# Fitting a nanobody to dihydrofolate reductase

The nanobody covers a surface of dihydrofolate reductase from Pseudomonadota made mostly of loops, with a stretch of helix at one edge. Prolines and aromatic rings lie there among polar and charged side chains.

Target sequence: MSFKRPKLMMIVAMAKNRMIGKDNQMPWHLPDDLKYFKAQTLNKPVIMGRKTFESIGARPLPNRPNLVISRNPDFQAEGIQVFDSVELAIESVAEADEVVIMGGAQLYAQWLDKVDRLLITEVDAAPEGDAFFPVIDRQAWREVSRQHHPADARHPFAFDFVEYHKRT

Starting nanobody: QVQLVESGGGLVQPGGSLRLSCAASGFTFSKDLTSWVRQAPGEGFEWVSSIRGNGVFYDGDSAKGRFTTSRDDAKNTLYLQMSNLQPEDTGVYYCATVRLISPEEAEVSWGQGTQVTVSS

Predicted complex (target, then binder):
């Protein structure tokens, strides 16, 4: 019997210049973006590269299957599953309704044209960095919603929560 | 118990320079993310720069390369060196730190701010 393939989505916070990191770190931690990330990914399998897993403290995100991509056969950590490809990770959760790709830059670049929707937090900054989200081709992607979040006492940056869907 | 105290603001003419300081107690700059943030009169907050505990530095577009952030770990003090100041740089400058409580929760602390006024 064949099984259904889950829908795929990406989630990322990026600057106006598409910067997503410098030395595997960001110039921000935005409390309300962290809350949004949790709300959007809770109870969904999350796929990330090993460097992304290390950047969040090498601890699994609670209440979500954590699927970490690594070609090192000896890599392991408590509370995660390790795969040497994104395809194998997706196959391991074939019954899920939706699977989230949460970085890093290499996974985003390889899988952008294969996912169904994007949740992008567009931060009002343009710092220099060494990791970038790939260019979002507006011929291929349609903006379906945008919610502005002003800078405030807890957020030194303004940002927008943006959803894109792949054009049919 | 985290305290951040900014100082070094003042009145300066266009083209001038100032060095702001942010002294910390109950907090160590070498372990967390710290930012300089400013607020012009009647406007929202604007990010100026950030520095991580490992020394990785991020510069904002509004400074256009005129501001430099540095840290003195022996004094537990963060600095913002501002040069070629213009009237649009007028505002209250804050030191703000962000500490991750968990991968999905962050705590933010602010100083009281120091006034920078650029006018002829």
């Amino acid at each position: 019997m064949s099984f259904k393939r889950p829908k795929l989505m990406m989630i990322v916070a990026m600057a106006k210049n598409r910067m997503i990191g410098k030395d595997n770190q960001m110039p921000w931690h935005l409390p309300d973006d962290l809350k949004y990330f949790k709300a959007q990914t809770l109870n969904k399998p999350v796929i990330m590269g090993r460097k992304t897993f290390e950047s969040i403290g090498a601890r699994p995100l609670p209440n979500r299957p954590n699927l970490v991509i690594s070609r090192n056969p000896d890599f392991q950590a408590e509370g995660i599953q390790v795969f040497d490809s994104v395809e194998l990770a997706i196959e391991s959760v074939a019954e899920a309704d939706e699977v989230v790709i949460m970085g890093g830059a290499q996974l985003y670049a390889q899988w952008l044209d294969k996912v169904d929707r994007l949740l992008i937090t567009e931060v009002d900054a343009a710092p220099e960095g060494d990791a970038f989200f790939p260019v979002i081709d507006r011929q291929a992607w349609r903006e379906v919603s945008r919610q502005h979040h002003p800078a405030d006492a807890r957020h030194p940056f303004a940002f927008d929560f943006v959803e894109y869907h792949k054009r049919t | 118990q985290v305290q951040l105290v900014e100082s070094g603001g003042g009145l300066v003419q266009p083209g001038g320079s100032l060095r702001l300081s942010c002294a910390a107690s109950g907090f160590t700059f070498s372990k967390d993310l710290t930012s300089w943030v400013r607020q012009a009169p009647g406007e929202g907050f604007e990010w100026v720069s950030s520095i991580r505990g490992n020394g990785v530095f991020y510069d904002g577009d509004s400074a256009k390369g005129r501001f430099t952030t540095s840290r003195d770990d022996a004094k537990n003090t963060l600095y913002l060196q501002m040069s070629n100041l213009q009237p649009e740089d007028t505002g209250v400058y804050y030191c703000a730190t962000v500490r991750l409580i968990s991968p999905e929760e962050a705590e933010v602390s602010w100083g009281q701010g120091t006034q920078v006024t650029v006018s002829s």

Every structure here, and every gain, loss or tie in binding, is a computational estimate rather than a measurement. Numbering runs sequentially along each chain, and residues belong to the binder unless marked as the target's. Each variant is built on the reference, the best design so far, and its replacements carry forward only if it does better.

## Variant 1

Does L33->V with L100->R reduce affinity?

Prediction: Yes, affinity seems to decrease. In CDR1, L33 lies against target P27, W28 and H29, whereas the shorter valine reaches only the histidine. In CDR3, R100 merely grazes target H29, where leucine packs. Either loss could contribute.

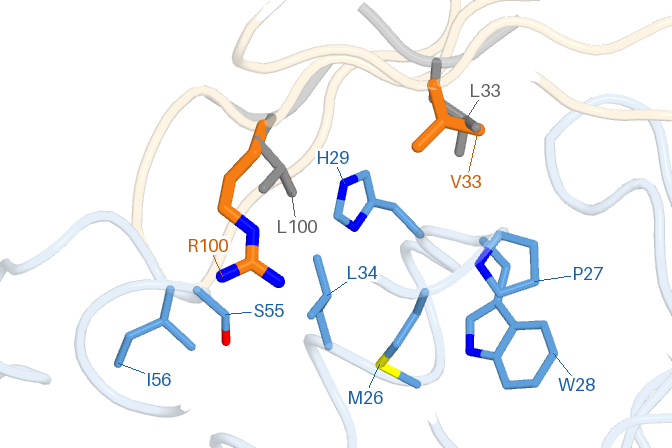
L33->V and L100->R near target P27, W28 and H29, with old side chains gray, new ones orange and target residues blue. Throughout, dashed lines are the polar contacts of just the one model drawn; a bond that most other predictions lack is treated as absent in the text.

## Variant 2

True or false: L100->T with A106->G would favor binding.

Prediction: False; it would disfavor binding. T100 loses hold of target H29, and G106 gives up faint contacts with target P31 and L34. The smaller CDR3 residues probably cover this patch less well.

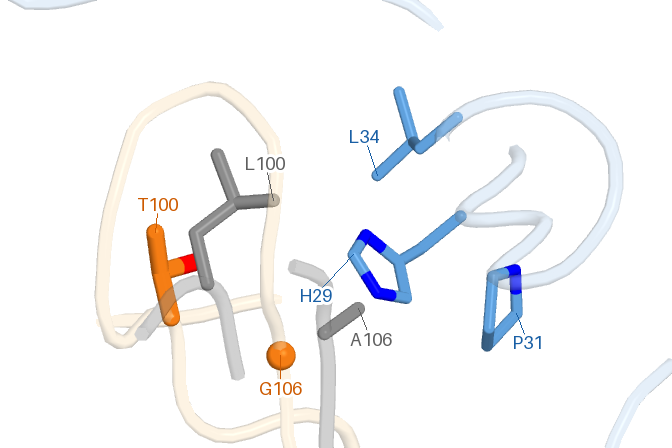
A106->G and L100->T beside target H29, P31 and L34.

## Variant 3

Is S50->T with L100->K something I'd regret ordering?

Prediction: Not really; computed binding is about the same, so the reference stays. In CDR2, threonine keeps serine's hydroxyl and its hydrogen bond to the backbone of target P27. Lysine, like leucine, rests against target H29, plausibly through its hydrocarbon stem.

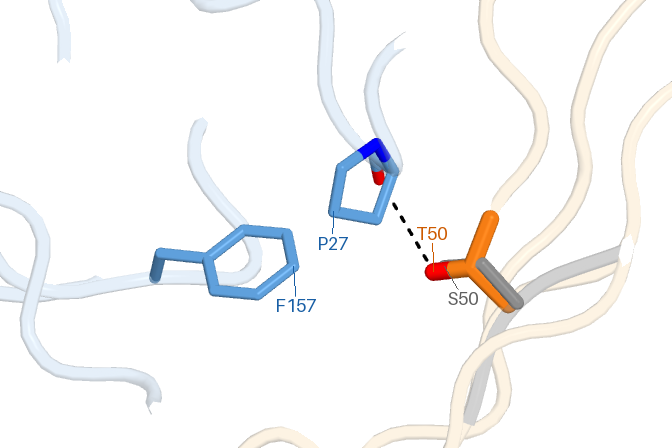
S50->T beside target P27 and F157.

## Variant 4

Do L33->N, R52->P and F57->L leave binding unchanged?

Prediction: No, modelled binding goes down. N33 trades nonpolar packing for hydrogen bonds to the target backbone. In CDR2, proline cannot supply arginine's hydrogen bonds to target Q25, M26 and H29, and position 57 loses its backbone bond to target K22.

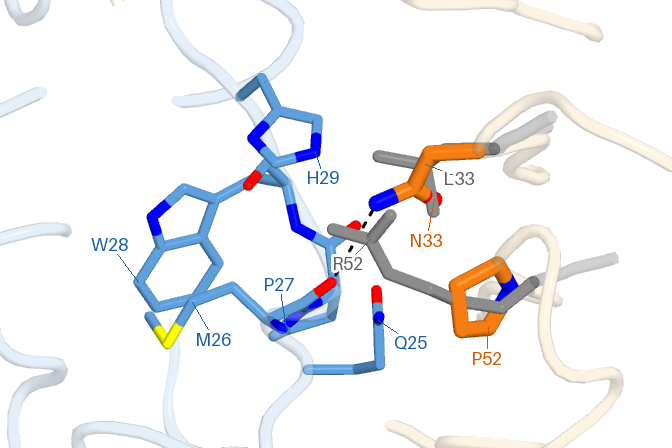
L33->N and R52->P along target Q25 to H29.

## Variant 5

How does L100->H with V108->Q compare with the reference in affinity?

Prediction: It falls far short. H100 makes no lasting contact, while polar Q108 meets target H29 in place of valine's partners, target P31 and R154. CDR3 appears to miss its nonpolar contacts.

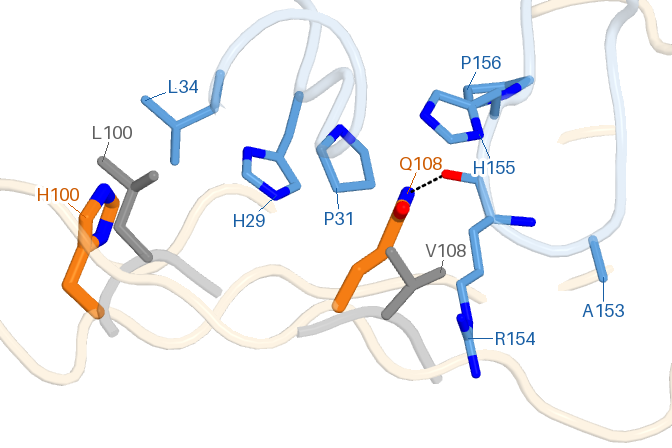
V108->Q and L100->H near target H29, P31 and R154.

## Variant 6

What do R52->E and E105->R mean for binding?

Prediction: Decline, and a large one. R52 donates hydrogen bonds to the target, which glutamate cannot do, while E105 in CDR3 only brushes target L34. That points toward position 52, but the variant cannot be placed reliably, so its contacts are unknown.

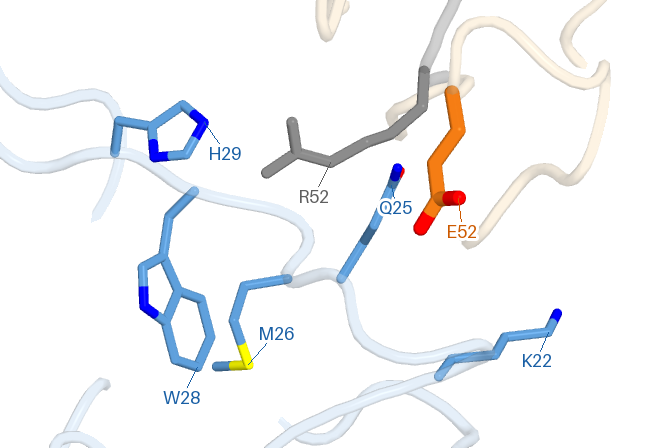
R52->E near target Q25, M26 and H29, with the variant laid onto the earlier design's pose.

## Variant 7

Does S35->Y with V98->T reduce affinity?

Prediction: No, affinity seems to increase, and both replacements enter the reference. S35 in CDR1 hardly reaches the target. Tyrosine sets its ring against target W28, P156 and F157 and hydrogen-bonds to the backbone of target H29. Position 98 in CDR3 touches target H29 either way, so tyrosine is the likelier contributor, though it is not tested alone.

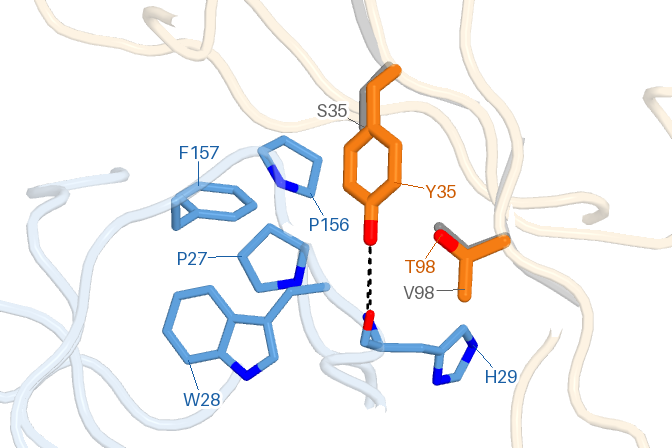
S35->Y and V98->T among target W28, H29, P156 and F157.

## Variant 8

True or false: D32->Y with G55->Q would favor binding.

Prediction: True, and both carry forward. Q55 gives CDR2 an amide that hydrogen-bonds to target D23, and nearby F57 settles against target K22, Q25 and P27, although R52 loses some hydrogen bonds. Position 32 in CDR1 makes no stable contact before or after, leaving its role unclear.

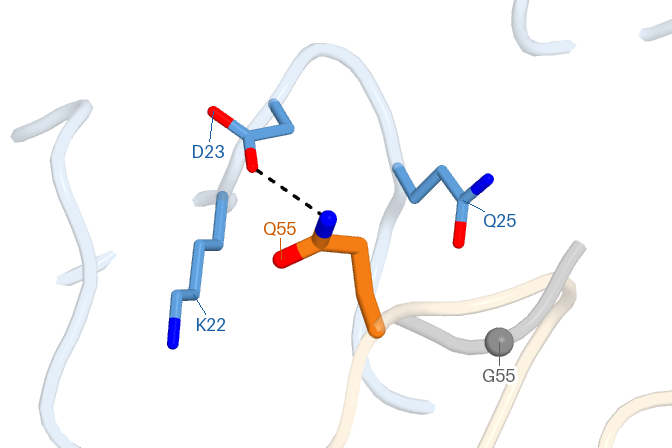
G55->Q near target K22, D23 and Q25, with the old binder laid onto the new pose.

## Variant 9

Would I regret ordering L33->P with F57->L?

Prediction: Probably; expected binding gets much worse. P33 loses target P27 and W28, and neighboring Y35 loses part of its grip, perhaps because proline distorts CDR1. L57 retains only target P27, whereas the broad phenyl ring also covers target M19, K22 and Q25.

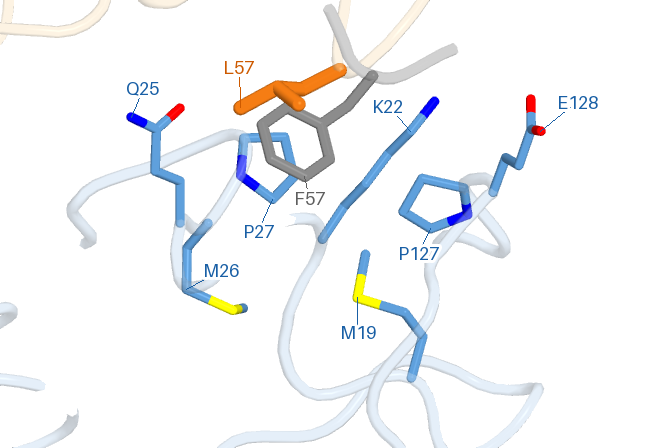
F57->L beside target M19, K22, Q25 and P27.

## Variant 10

Do Q55->R, Y58->S and E104->D leave binding unchanged?

Prediction: No, computed binding drops sharply. R55 forms a salt bridge with target D23, and position 58 in CDR2 remains marginal. In CDR3, however, the shorter D104 loses the salt bridge to target R64 and packing against target F37 and L61, which may outweigh the new ion pair.

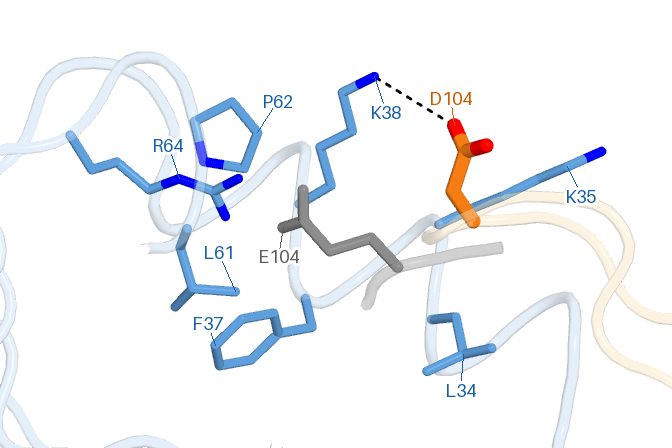
E104->D near target F37, K38, L61 and R64.

## Variant 11

How does Y35->S with T98->V compare with the reference in affinity?

Prediction: It falls well below the reference, a large loss. Undoing variant 7 keeps position 98 on target H29 but leaves position 35 without a partner. This supports the inference that tyrosine usefully bridges the loops bearing target W28 and F157.

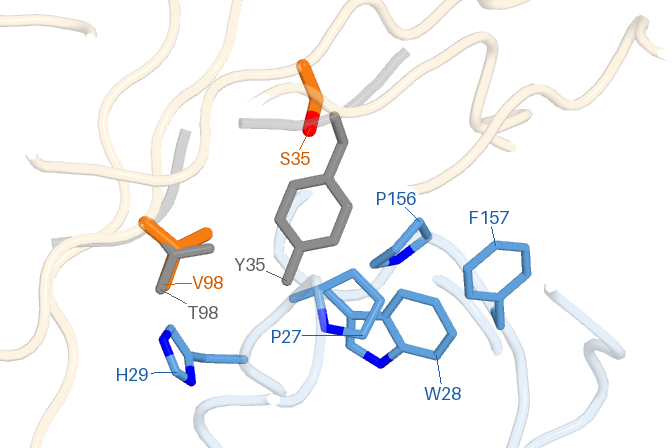
Y35->S and T98->V among target W28, H29, P156 and F157.

## Variant 12

What verdict describes binding after L33->Q, Y35->L and A106->L?

Prediction: Decline, by a wide margin. The replacements make position 33 polar, remove the ring and hydroxyl at 35, and add bulk near target P31 and L34. Disrupted packing around target W28 is plausible, but no trustworthy pose is available to confirm it.

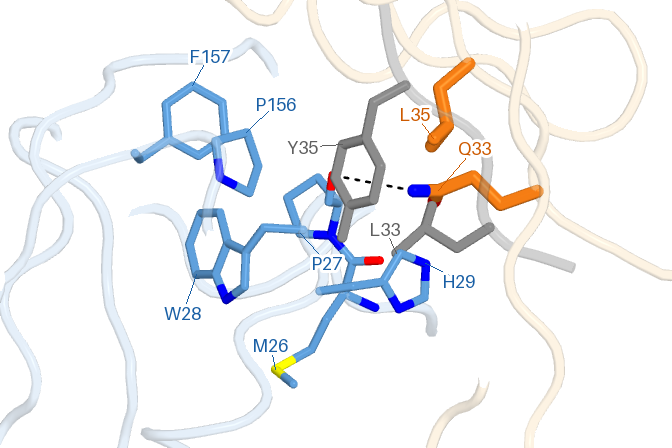
L33->Q and Y35->L near target P27, W28 and F157.

## Variant 13

Do G53->P, D59->F and L100->E reduce affinity?

Prediction: Yes, affinity seems to decrease. E100 adds a hydrogen bond to target H29, but in CDR2, F59 loses aspartate's contact with target A125 and its bond to the backbone of target A126. Position 53 stays off the target, though proline might reshape the loop, since F57 also loses contacts.

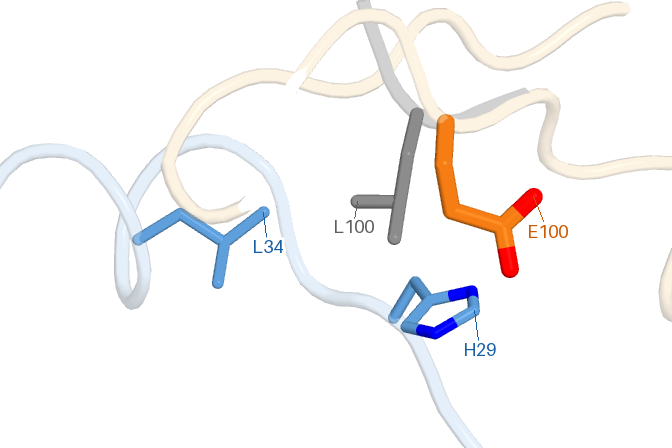
L100->E beside target H29 and L34.

## Variant 14

True or false: L33->I with E104->D would favor binding.

Prediction: False; it would strongly disfavor binding. Isoleucine branches nearer the backbone and loses target P27, as does framework W47. D104 here keeps glutamate's contacts, including the salt bridge to target R64, so aspartate can reach that far. The contacts only partly explain so large a drop.

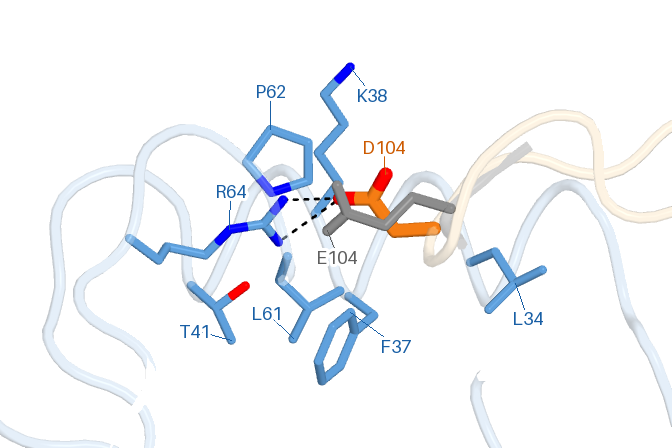
E104->D beside target F37, K38, L61 and R64.

## Variant 15

Would I regret ordering K31->D, Y58->S and R99->E together?

Prediction: No, modelled binding improves, and this becomes the reference. Where tyrosine only skims the surface, S58 pairs backbone to backbone with target E128. Serine lacks that bond in variant 10, so context seems to matter. Positions 31 in CDR1 and 99 in CDR3 have no stable partners before or after, but their switch to negative charge may act at a distance.

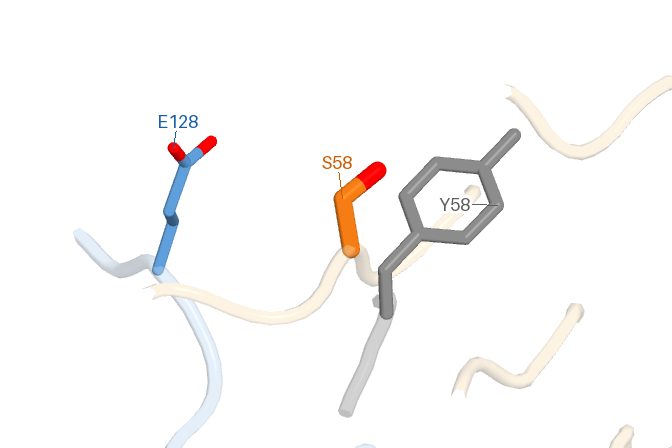
Y58->S beside target E128.

## Variant 16

Does V56->I with F57->L leave binding unchanged?

Prediction: No, expected binding falls steeply. In CDR2, position 56 loses its backbone hydrogen bond to target K22, and L57 no longer reaches target M19, Q25 or M26. Leucine again looks too small to stand in for the ring.

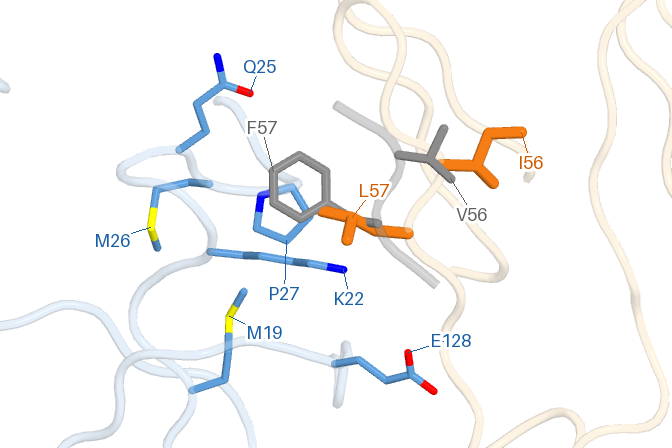
F57->L and V56->I near target M19, K22, Q25 and M26.

## Variant 17

How does the variant with Y35->P, S58->F and P103->H compare with the reference in affinity?

Prediction: It falls far short. P35 keeps only target P156 among tyrosine's partners, and F58 loses the backbone bond to target E128. In CDR3, H103 exchanges target L34 for contact with target L61 and a bond to the backbone of target I56, apparently too little compensation.

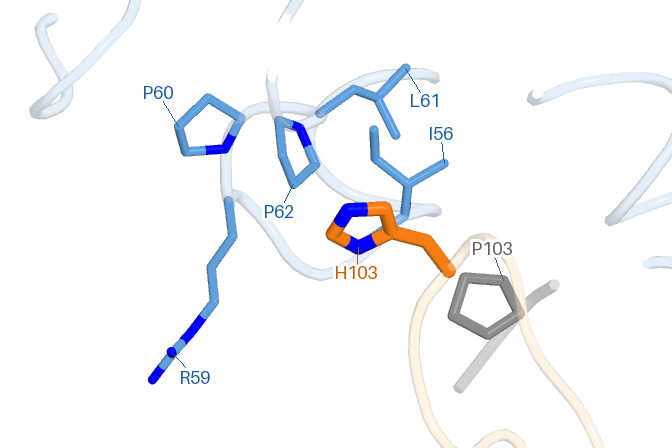
P103->H near target I56 and L61, with the old binder laid onto the new pose.

## What this target wants

Variant 15 is the best design overall, with a confidently modelled interface and far better predicted binding than the start. It carries K31->D, D32->Y, S35->Y, G55->Q, Y58->S, V98->T and R99->E.

Final sequence: QVQLVESGGGLVQPGGSLRLSCAASGFTFSDYLTYWVRQAPGEGFEWVSSIRGNQVFSDGDSAKGRFTTSRDDAKNTLYLQMSNLQPEDTGVYYCATTELISPEEAEVSWGQGTQVTVSS

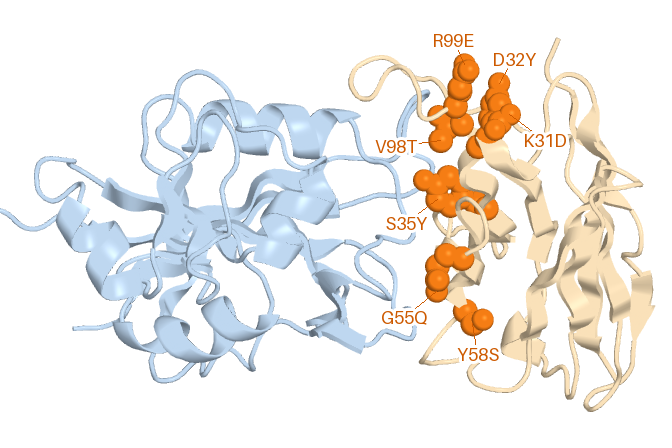
The final complex, with the target pale blue, the binder pale orange and side chains that differ from the start as orange spheres.

Replacements always come in groups, so individual preferences are inferences. The predictions favor enclosing the target loop from Q25 to H29 with leucine at binder position 33, tyrosine at 35, phenylalanine at 57 and a hydrogen-bond donor such as arginine at 52. A small hydroxyl side chain suits position 50, and leucine or lysine suits 100.

Around this core, framework W47 and W110 supply aromatic packing, V56, S58, G60 and V108 make backbone hydrogen bonds, and acidic E104 pairs with target K38.

The predictions disfavor combinations that replace L33, even with isoleucine, remove the ring at 35 or 57, give up R52, shorten E104, make position 108 polar, or introduce proline into CDR1 or CDR2.